The target was 3-methyl-2-oxobutanoate hydroxymethyltransferase: MNDRVNEILEKRKKFPNNPGMKINLYYDYEYISLASSLRKNSIENIESVMVGDSYFMTHMGLPSTRLNKELTNEAINILPSLIKEVRVAIDSNEIENVSPPLLMADIPDGISSSELLKIVNEYLKNGADIIKIEAETISDLWPLKEIDISPKYWAVHIGYTPQKNDNRVYGGSVEEIKELENVLDVAANLGARFVILERLTEIANSVLTEIAVKKNVVPYSIFSGRAFLGGQSLNIWDAVVKAEKESIFFPPTATIDRSDVKDKYNNLLIEDCITKLIGLCKANVFPPSPRNPVSVDEFLSIIKEYSL

The starting design was a 65-residue minibinder: DLEEVIEELEELGLKEVEEMMDYIDEKLPDPKVLFVVEIARRNVDPDDDPEMIDAIMEALDELAK

Here is the predicted structure of the unmutated complex.
């Protein structure tokens, strides 16, 4: 049986200098431009694309994905059609011997347990391969145990989540890393095959990435630096198109030079932008790491505990 | 082997993190070792070179076990 997670992890092990990429989509025309790129080219290292409530940050100018009830209802109405458009684009342009990217759908913030089954069903019906949930604690993993529907893959987002009302960096001590590891361990035992690691110290990111890979779980990092065998979760539009404005959600330095990837009418050449971005990621110069020093004592305690 | 590199670094008295990284990369092109050393450089105060070098040497010692 050809398991896409096993395929991804084997490829990362064979080419450990090539980060795996998850591309976050924020706009309708992003979906069209991405679909056109997928139709024209096999783009190495793009393992998955995500459709999710990040849409509202770019359209509404919100500093986080935390939604009120009105925005939650709008997400419920809009996201299924966006998922279907991306699915159609992926399926319309198969390339022989190239695995297409997996399609991840993000559960909107503020969804009740009574609505969750309906929403997951709708996302799967419209072509999602991966359903992503956020988990601060083990109790947040309840959908993996209780929902009477099995998506092909579950993804769990740990570390910083929209439910938290702080802006801290996670994993600055052995104790903090053990808390994150416990959520990851339980999620993996419940069948999660993907994990998103957000706003971790670089050392915590490396520890949890190694643990995920050993548990046959695909890790993606956001604002946590690069890890051996790790992946990157990237907002391609912020890195390429919208970085002309400051964003409180993403670091202002998470952009690329776009001067050489425009046509004669000053429009972005999306395929060239993606190709350039992949090259910068391979060269380990993108995205920049959020620097967050830990004490020498804590760093050594983490190294000793985890034998990195 | 890693213990030989550690001994050579100590004998050379290398004080500059960039020189240490270059020496390690030349002698030990193991990407996991390089990731750990790079993490030490970034996770310890970058303006305190003696503590940075100590952290890197301790990380190399732990990896040699």
């Amino acid at each position: 049986m050809n398991d896409r997670v096993n395929e991804i992890l084997e490829k990362r092990k064979k080419f450990p200098n090539n980060p795996g990429m998850k591309i976050n989509l924020y706009y309708d025309y992003e979906y069209i431009s991405l679909a056109s790129s997928l139709r024209k080219n096999s783009i190495e290292n793009i393992e998955s694309v995500m459709v999710g409530d990040s849409y509202f940050m770019t359209h509404m100018g919100l500093p986080s994905t935390r939604l009120n009830k009105e925005l939650t209802n709008e997400a419920i109405n809009i996201l299924p059609s966006l998922i279907k458009e991306v699915r159609v684009a992926i399926d319309s342009n198969e390339i022989e011997n190239v695995s297409p990217p997996l399609l991840m759908a993000d559960i909107p913030d503020g969804i009740s347990s009574s609505e969750l089954l309906k929403i997951v069903n709708e996302y799967l019906k419209n072509g999602a391969d991966i359903i992503k949930i956020e988990a601060e604690t083990i109790s947040d993993l309840w959908p993996l145990k209780e929902i009477d529907i099995s998506p092909k893959y579950w993804a769990v987002h740990i570390g910083y989540t929209p439910q938290k009302n702080d802006n801290r960096v996670y994993g600055g001590s052995v104790e903090e890393i053990k808390e994150l590891e416990n959520v990851l361990d339980v999620a993996a035992n419940l069948g999660a095959r993907f994990v998103i690691l957000e706003r971790l110290t670089e050392i915590a990111n490396s520890v949890l990435t190694e643990i995920a890979v050993k548990k046959n779980v695909v890790p993606y990092s956001i604002f946590s630096g690069r890890a051996f065998l790790g992946g990157q979760s990237l907002n391609i539009w912020d890195a390429v198109v919208k970085a002309e404005k400051e964003s409180i959600f993403f670091p202002p330095t998470a952009t690329i030079d776009r001067s050489d990837v425009k046509d004669k009418y000053n429009n972005l050449l999306i395929e060239d932008c993606i190709t350039k971005l992949i090259g910068l990621c391979k060269a380990n110069v993108f995205p920049p790491s959020p620097r967050n020093p830990v004490s020498v004592d804590e760093f050594l305690s983490i190294i000793k505990e985890y034998s990195l | 082997d890693l213990e030989e590199v550690i001994e050579e670094l100590e004998e050379l008295g290398l004080k500059e993190v960039e020189e240490m990284m270059d020496y390690i990369d030349e002698k030990l092109p193991d990407p996991k070792v390089l990731f750990v050393v790079e993490i030490a450089r970034r996770n310890v105060d970058p303006d305190d070179d003696p503590e940075m070098i100590d952290a890197i040497m301790e990380a190399l010692d732990e990896l040699a076990k």

The site combined hydrophobic target residues (Ile203, Val296, Phe299, Leu300, Ile303) with acidic Glu202 and Glu210 and the Arg226–Phe228 loop. The binder met it through helices 3 and 4 and their connecting loop. Each trial made substitutions in the best binder so far, called the reference. All structures and outcomes were predicted by computation, with none checked at the bench.

## Trial 1

With glutamate in place of Pro31 and threonine in place of Val44, predicted binding appeared diminished. The variant could not be placed reliably. In the reference, Pro31 grazed target Phe228 and Val44 rested on target Val296, so both substitutions put polar groups near hydrophobic partners, a possible cost.

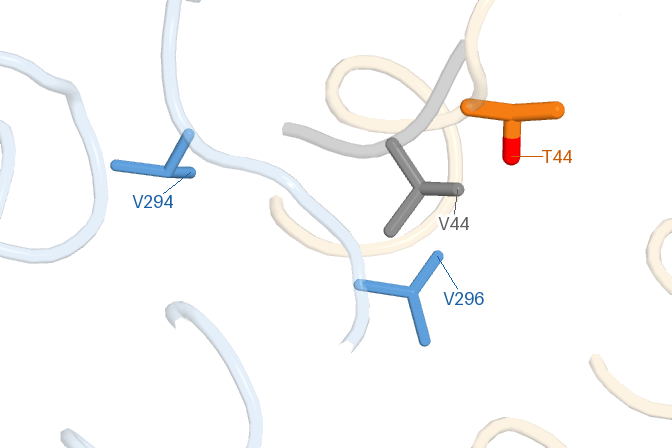
Threonine (orange) in place of Val44 (gray), with target Val294 and Val296 (blue). In every panel, a dashed line is a polar contact in that particular model; the description keeps to bonds found in a majority of the models.

## Trial 2

Predicted binding with phenylalanine in place of Pro31, methionine in place of Lys32, valine in place of Ala55 and tyrosine in place of Ala59: reduced, tentatively. No dependable complex emerged. Methionine could not keep Lys32's salt bridge to target Glu210, and enlarging both alanines may have crowded target Phe299.

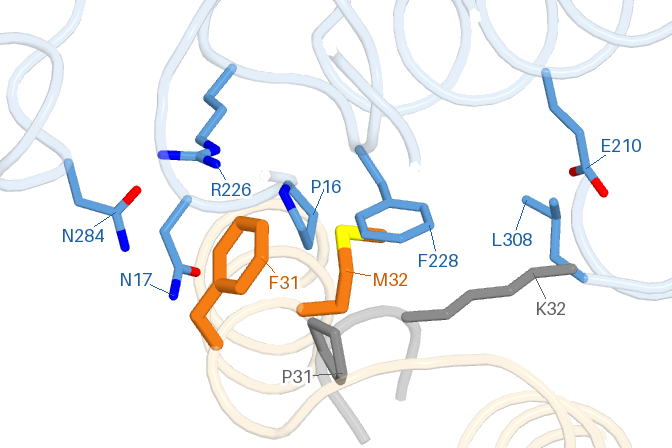
Phenylalanine and methionine in place of Pro31 and Lys32, with target Glu210 and Phe228.

## Trial 3

Against the reference, tyrosine in place of Phe35, histidine in place of Arg42, leucine in place of Val44 and isoleucine in place of Leu63 likely tied on modelled binding. Tyr35 hydrogen-bonded to the backbone of target Arg226 and Ala227, but exchanged contact with Phe228 for Ser206. His42 held target Glu202 by a hydrogen bond instead of a salt bridge. Leu44 reached target Phe299 as well as Val296, while Ile63 stayed marginal. Gains and losses may have cancelled, and the reference was kept.

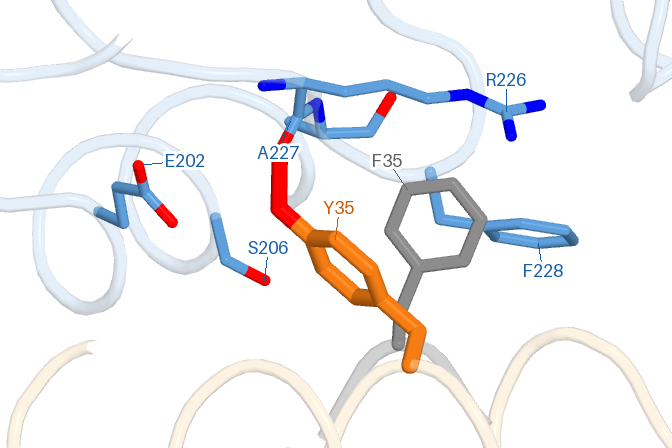
Tyrosine in place of Phe35, with target Ser206, Arg226, Ala227 and Phe228.

## Trial 4

Tryptophan in place of Phe35, lysine in place of Arg41, arginine in place of Asn43 and tyrosine in place of Val44 rendered the binder less potent in predicted binding. Its placement was uncertain. Arg41 had lacked a steady partner, but the other positions already lay against the target, at Phe228, Ile203 and Val296 respectively, and may have had little room for larger side chains.

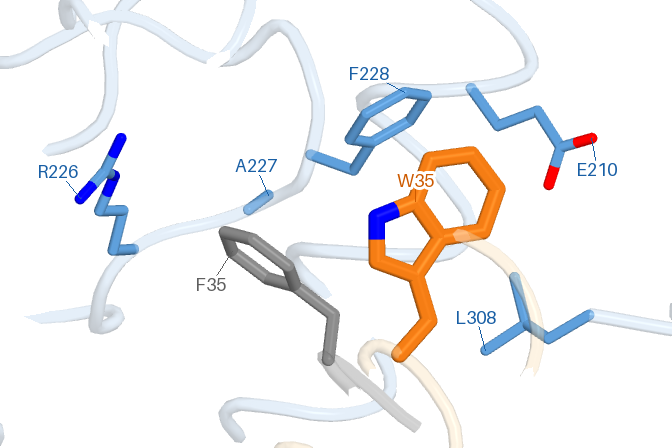
Tryptophan in place of Phe35, overlaid on the reference pose, with target Arg226, Ala227 and Phe228.

## Trial 5

With histidine in place of Phe35, glutamate in place of Asn43 and leucine in place of Ala59, the target was predicted to be engaged far better than by the reference. His35 kept a ring against the target's Arg226–Phe228 loop and added a hydrogen bond to the Arg226 backbone. Leu59 covered target Phe299, Leu300 and Ile303, where alanine had only brushed Phe299.

Asn43 had leaned on target Ile203 and Phe299. Glu43 instead lay against target Thr201 and Glu202 and hydrogen-bonded to the backbone of Glu202 and Ile203, keeping the main-chain bond to Val294. A carboxylate suits the exposed amide groups at the start of a helix, though no substitution was isolated here. All three were carried forward.

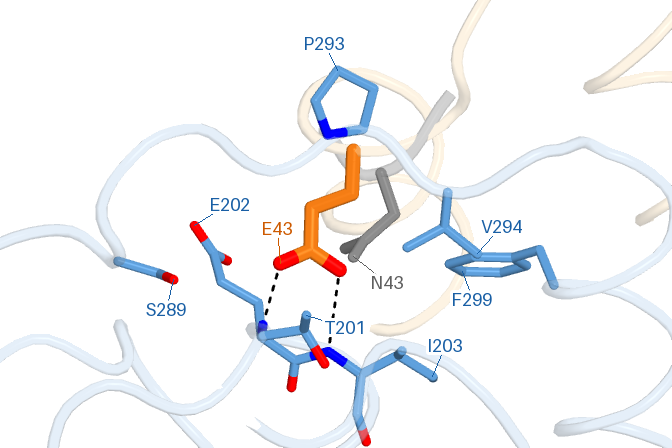
Glutamate in place of Asn43, with target Thr201, Glu202, Ile203 and Val294.

## Trial 6

Glutamate in place of Lys32, proline in place of Val44, glutamate in place of Asp45 and valine in place of Glu62 were expected to leave the reference much the better binder. The complex was unresolved. Reversing the charge at position 32 probably repelled target Glu210. Proline may also have distorted the loop where Asp45 made a main-chain bond to target Val294.

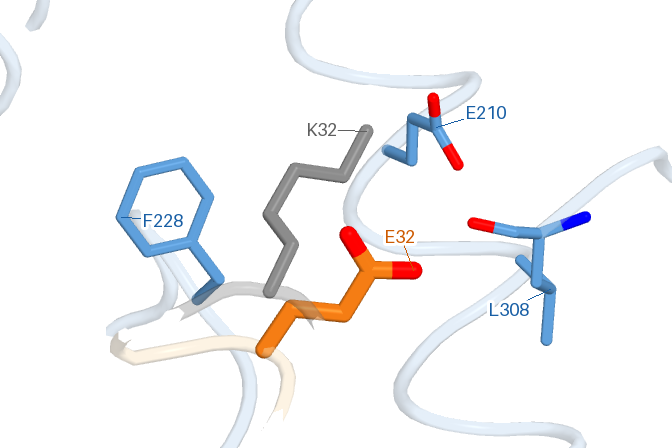
Glutamate in place of Lys32, with target Glu210 and Phe228.

## Trial 7

With arginine in place of His35, isoleucine in place of Glu43 and valine in place of Asp47, computed binding appeared greatly diminished. No trustworthy arrangement was found. Isoleucine could not reproduce Glu43's side-chain hydrogen bonds, and arginine may have fitted the target's Arg226 loop less well than a compact ring. Asp47 had made no lasting contact.

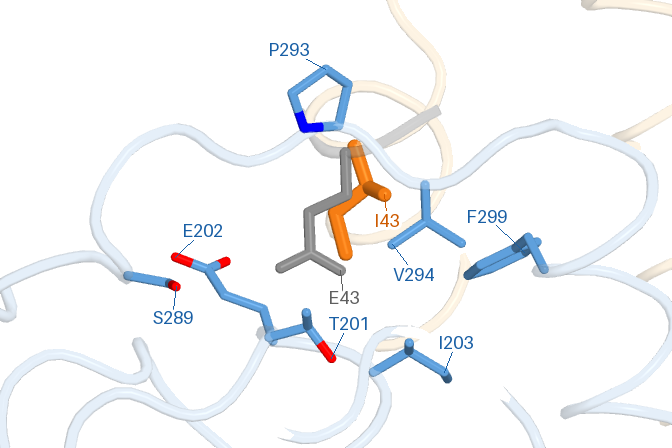
Isoleucine in place of Glu43, with target Thr201, Glu202 and Ile203.

## Trial 8

Predicted binding with histidine in place of Ile39, glycine in place of Glu43, serine in place of Asp47 and methionine in place of Glu62: sharply reduced, tentatively. With no reliable structure, only the old contacts offered clues. Glycine removed the carboxylate and may have loosened helix 3, while histidine brought a polar ring to where Ile39 had met target Glu202, Ile203 and Phe299.

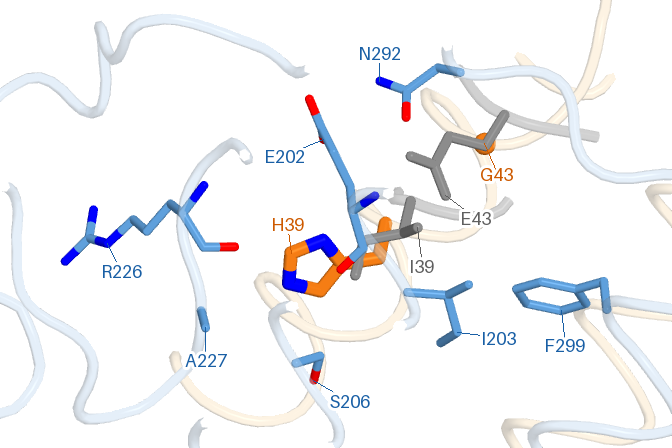
Glycine and histidine in place of Glu43 and Ile39, with target Glu202, Ile203 and Phe299.

## Trial 9

Against the reference, serine in place of Ala40, methionine in place of Leu59 and tyrosine in place of Leu63 likely lost heavily on modelled binding. The binder's position was left in doubt. Ala40 and Leu59 had both touched target Phe299, so a hydroxyl and a more flexible chain may have disturbed that hydrophobic fit. Leu63 had only skimmed target Ile303 and Leu308.

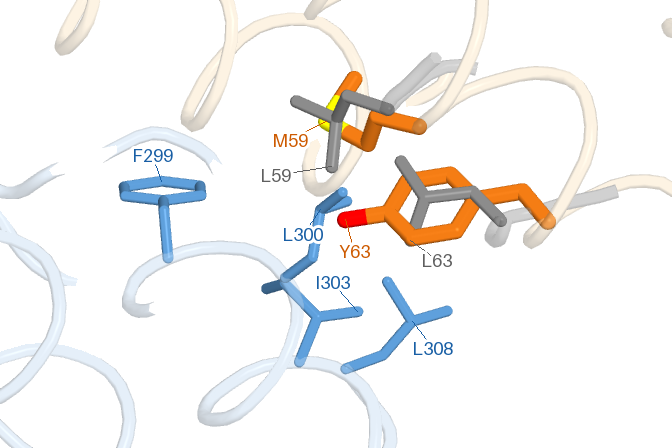
Methionine and tyrosine in place of Leu59 and Leu63, overlaid on the reference pose, with target Phe299, Ile303 and Leu308.

## Trial 10

Glutamate in place of Pro31 and isoleucine in place of Val36 rendered the binder less potent in predicted binding. Glu31 hydrogen-bonded to target Asn17, where proline had no steady partner. Ile36 settled against target Leu308, which valine had scarcely reached. These added contacts did not explain the loss.

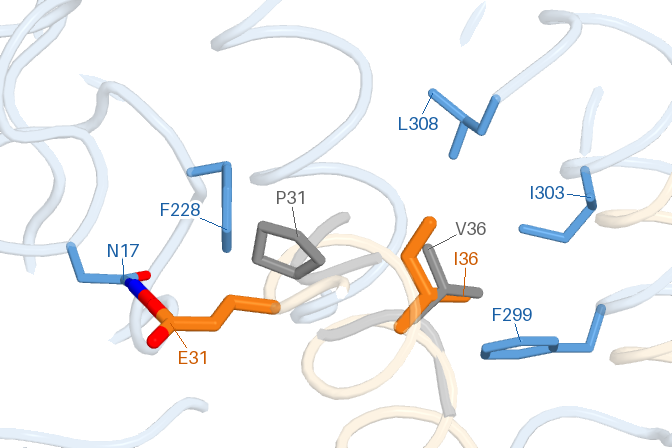
Isoleucine and glutamate in place of Val36 and Pro31, with target Asn17 and Leu308.

## Trial 11

With aspartate in place of Ala40, alanine in place of Val44 and valine in place of Asp47, the target was predicted to be engaged far worse than by the reference. No binding mode was established. Aspartate may have been costly to bury against target Phe299, and alanine offered less surface than Val44 had presented to target Val296 and Phe299.

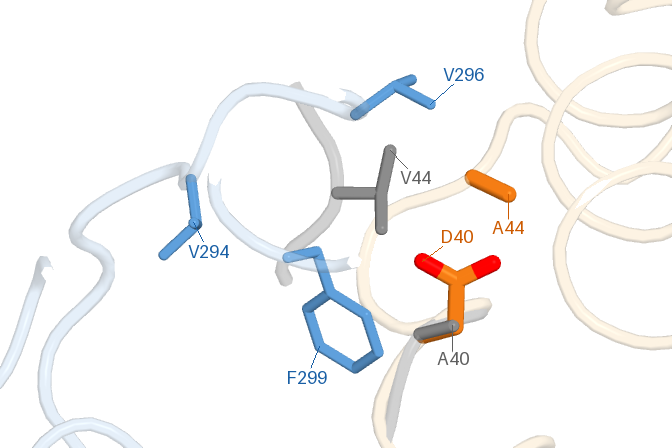
Alanine and aspartate in place of Val44 and Ala40, overlaid on the reference pose, with target Val296 and Phe299.

## Trial 12

Arginine in place of Val33, leucine in place of Glu43, threonine in place of Val44 and methionine in place of Leu63 were expected to leave the reference far ahead as a binder. The variant had no credible placement. Positions 33 and 63 had contributed little contact, so likelier causes were the loss of Glu43's side-chain bonds and a new hydroxyl beside target Val296 and Phe299.

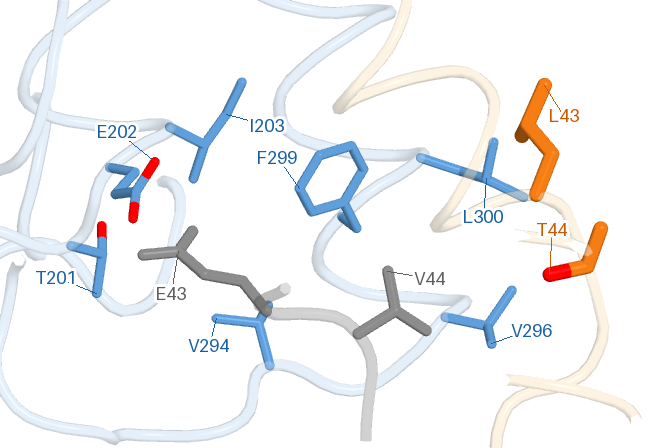
Leucine and threonine in place of Glu43 and Val44, overlaid on the reference pose, with target Glu202, Ile203 and Val296.

## Trial 13

With arginine in place of Val33, threonine in place of Ile39, leucine in place of Ala40 and methionine in place of Leu63, computed binding appeared enhanced. Their partners were unchanged: Thr39 met target Glu202, Ile203 and Phe299, Leu40 met Phe299, Met63 remained peripheral and Arg33 had no steady contact. Elsewhere, Glu43 lost its main-chain bond to target Val294. Leucine may have covered Phe299 more fully than alanine, but the contacts gave no clear explanation. All four substitutions entered the reference.

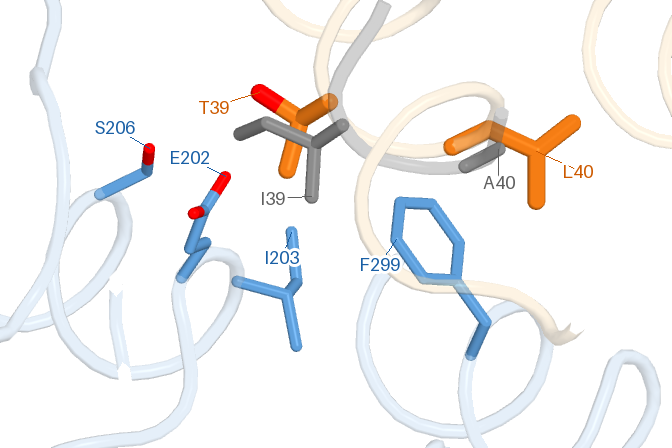
Threonine and leucine in place of Ile39 and Ala40, with target Glu202, Ile203 and Phe299.

## Trial 14

Predicted binding with arginine in place of Leu40, glutamine in place of Arg42, arginine in place of Glu43 and serine in place of Ala55: greatly reduced, tentatively. The new geometry was uncertain. Glutamine could not keep Arg42's salt bridge to target Glu202, nor could arginine accept hydrogen bonds as Glu43 had. Positions 40 and 55 also turned polar beside target Phe299 and Val296, so any of these could have contributed.

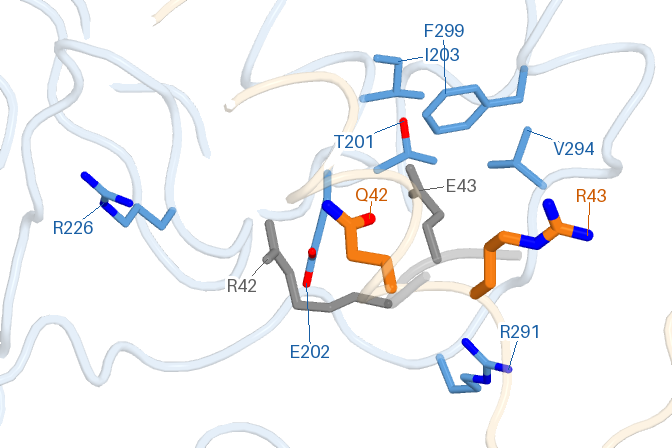
Arginine and glutamine in place of Glu43 and Arg42, overlaid on the reference pose, with target Glu202 and Ile203.

## Trial 15

Against the reference, methionine in place of Pro31, tyrosine in place of Thr39 and leucine in place of Asp45 likely lost by a wide margin on modelled binding. No convincing complex formed. Tyrosine may have been too large for Thr39's space by target Ile203 and Phe299. The contacts of Pro31 with target Phe228 and Asp45 with target Pro293 may also have suffered.

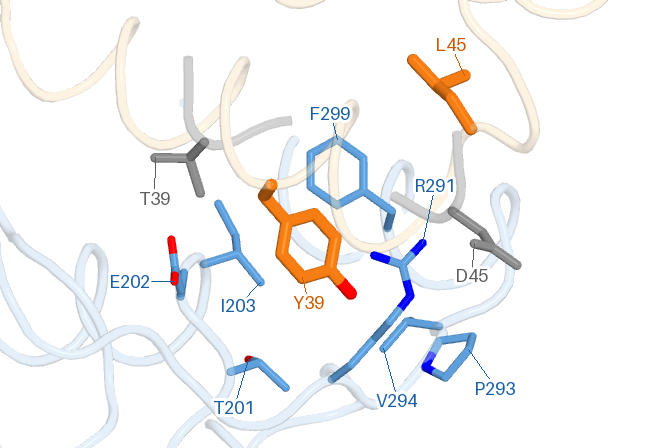
Tyrosine and leucine in place of Thr39 and Asp45, with target Ile203, Pro293 and Phe299.

## Trial 16

Isoleucine in place of Val36 and arginine in place of Glu58 rendered the binder more potent in predicted binding. Ile36 retained valine's contact with target Phe299 and extended to Leu308. Arg58 stayed against target Leu300 and gained a salt bridge to Asp297, which glutamate's like charge could not provide. Both were carried forward. Ile36 had also featured in the loss in trial 10, suggesting that its companions mattered.

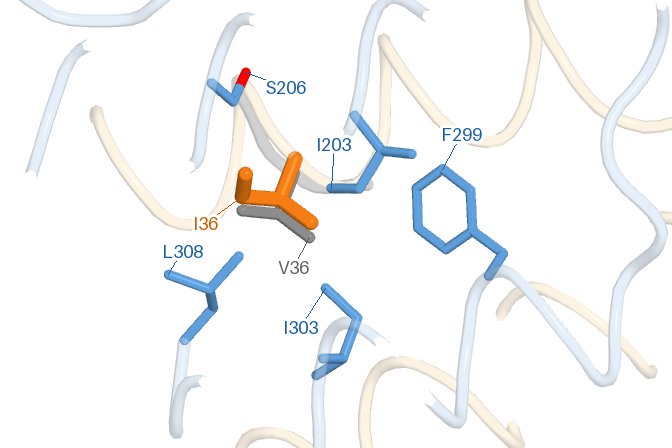
Isoleucine in place of Val36, with target Phe299, Ile303 and Leu308.

## Trial 17

With leucine in place of Val5, glutamate in place of Pro31, phenylalanine in place of Leu40 and aspartate in place of Glu43, the target was predicted to be engaged far worse than by the reference. Position 5 remained off the interface, Glu31 and Phe40 still touched target Phe228 and Phe299, and Asp43 kept glutamate's hydrogen bonds.

However, the binder shifted. Its Met20 and Tyr23 reached the target, while His35 lost a hydrogen bond to the target's Phe228 backbone, Ala55 left target Val296, and Arg58 parted from target Asp297. The shorter acid or bulkier ring may have forced that movement.

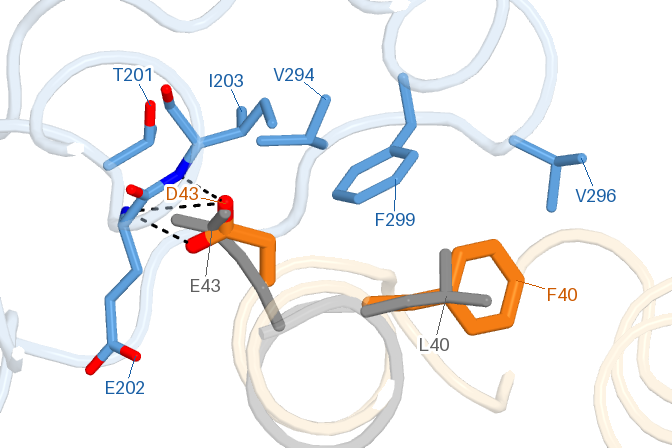
Aspartate and phenylalanine in place of Glu43 and Leu40, with target Glu202, Ile203 and Phe299.

## The resulting design

The best design, predicted to bind far better than the start, combined the substitutions of trials 5, 13 and 16: DLEEVIEELEELGLKEVEEMMDYIDEKLPDPKRLHIVETLRREVDPDDDPEMIDAIMRLLDEMAK

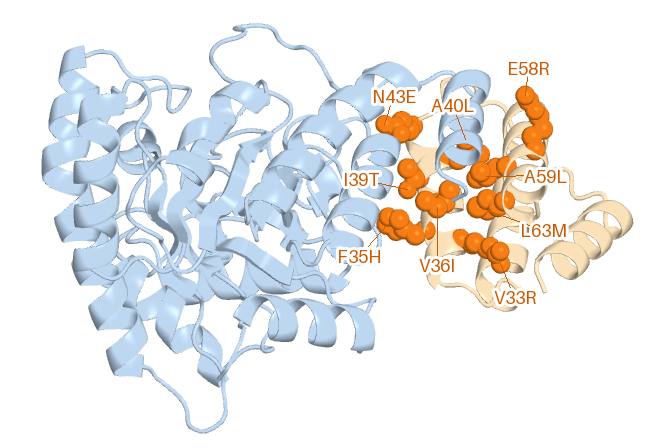
The final complex, with the target pale blue, the binder pale orange and substituted side chains as orange spheres.

Because substitutions came in groups, preferences at single positions remained inferences. The predictions favored aliphatic binder residues around target Phe299 (Ile36, Leu40, Val44 and Leu59), with compact Thr39 and Ala55 alongside. They also favored side chains that hydrogen-bonded to the target backbone: Glu43 at Glu202 and Ile203, and His35 at the Arg226–Phe228 loop. The binder's positive Lys32, Arg42 and Arg58 paired with target Glu210, Glu202 and Asp297, respectively.

The predictions disfavored every variant that replaced Glu43, even with aspartate, and every one that replaced Pro31 or Lys32. They also argued against polar or charged residues at position 40, rings at 39, and threonine, alanine, proline or tyrosine at 44.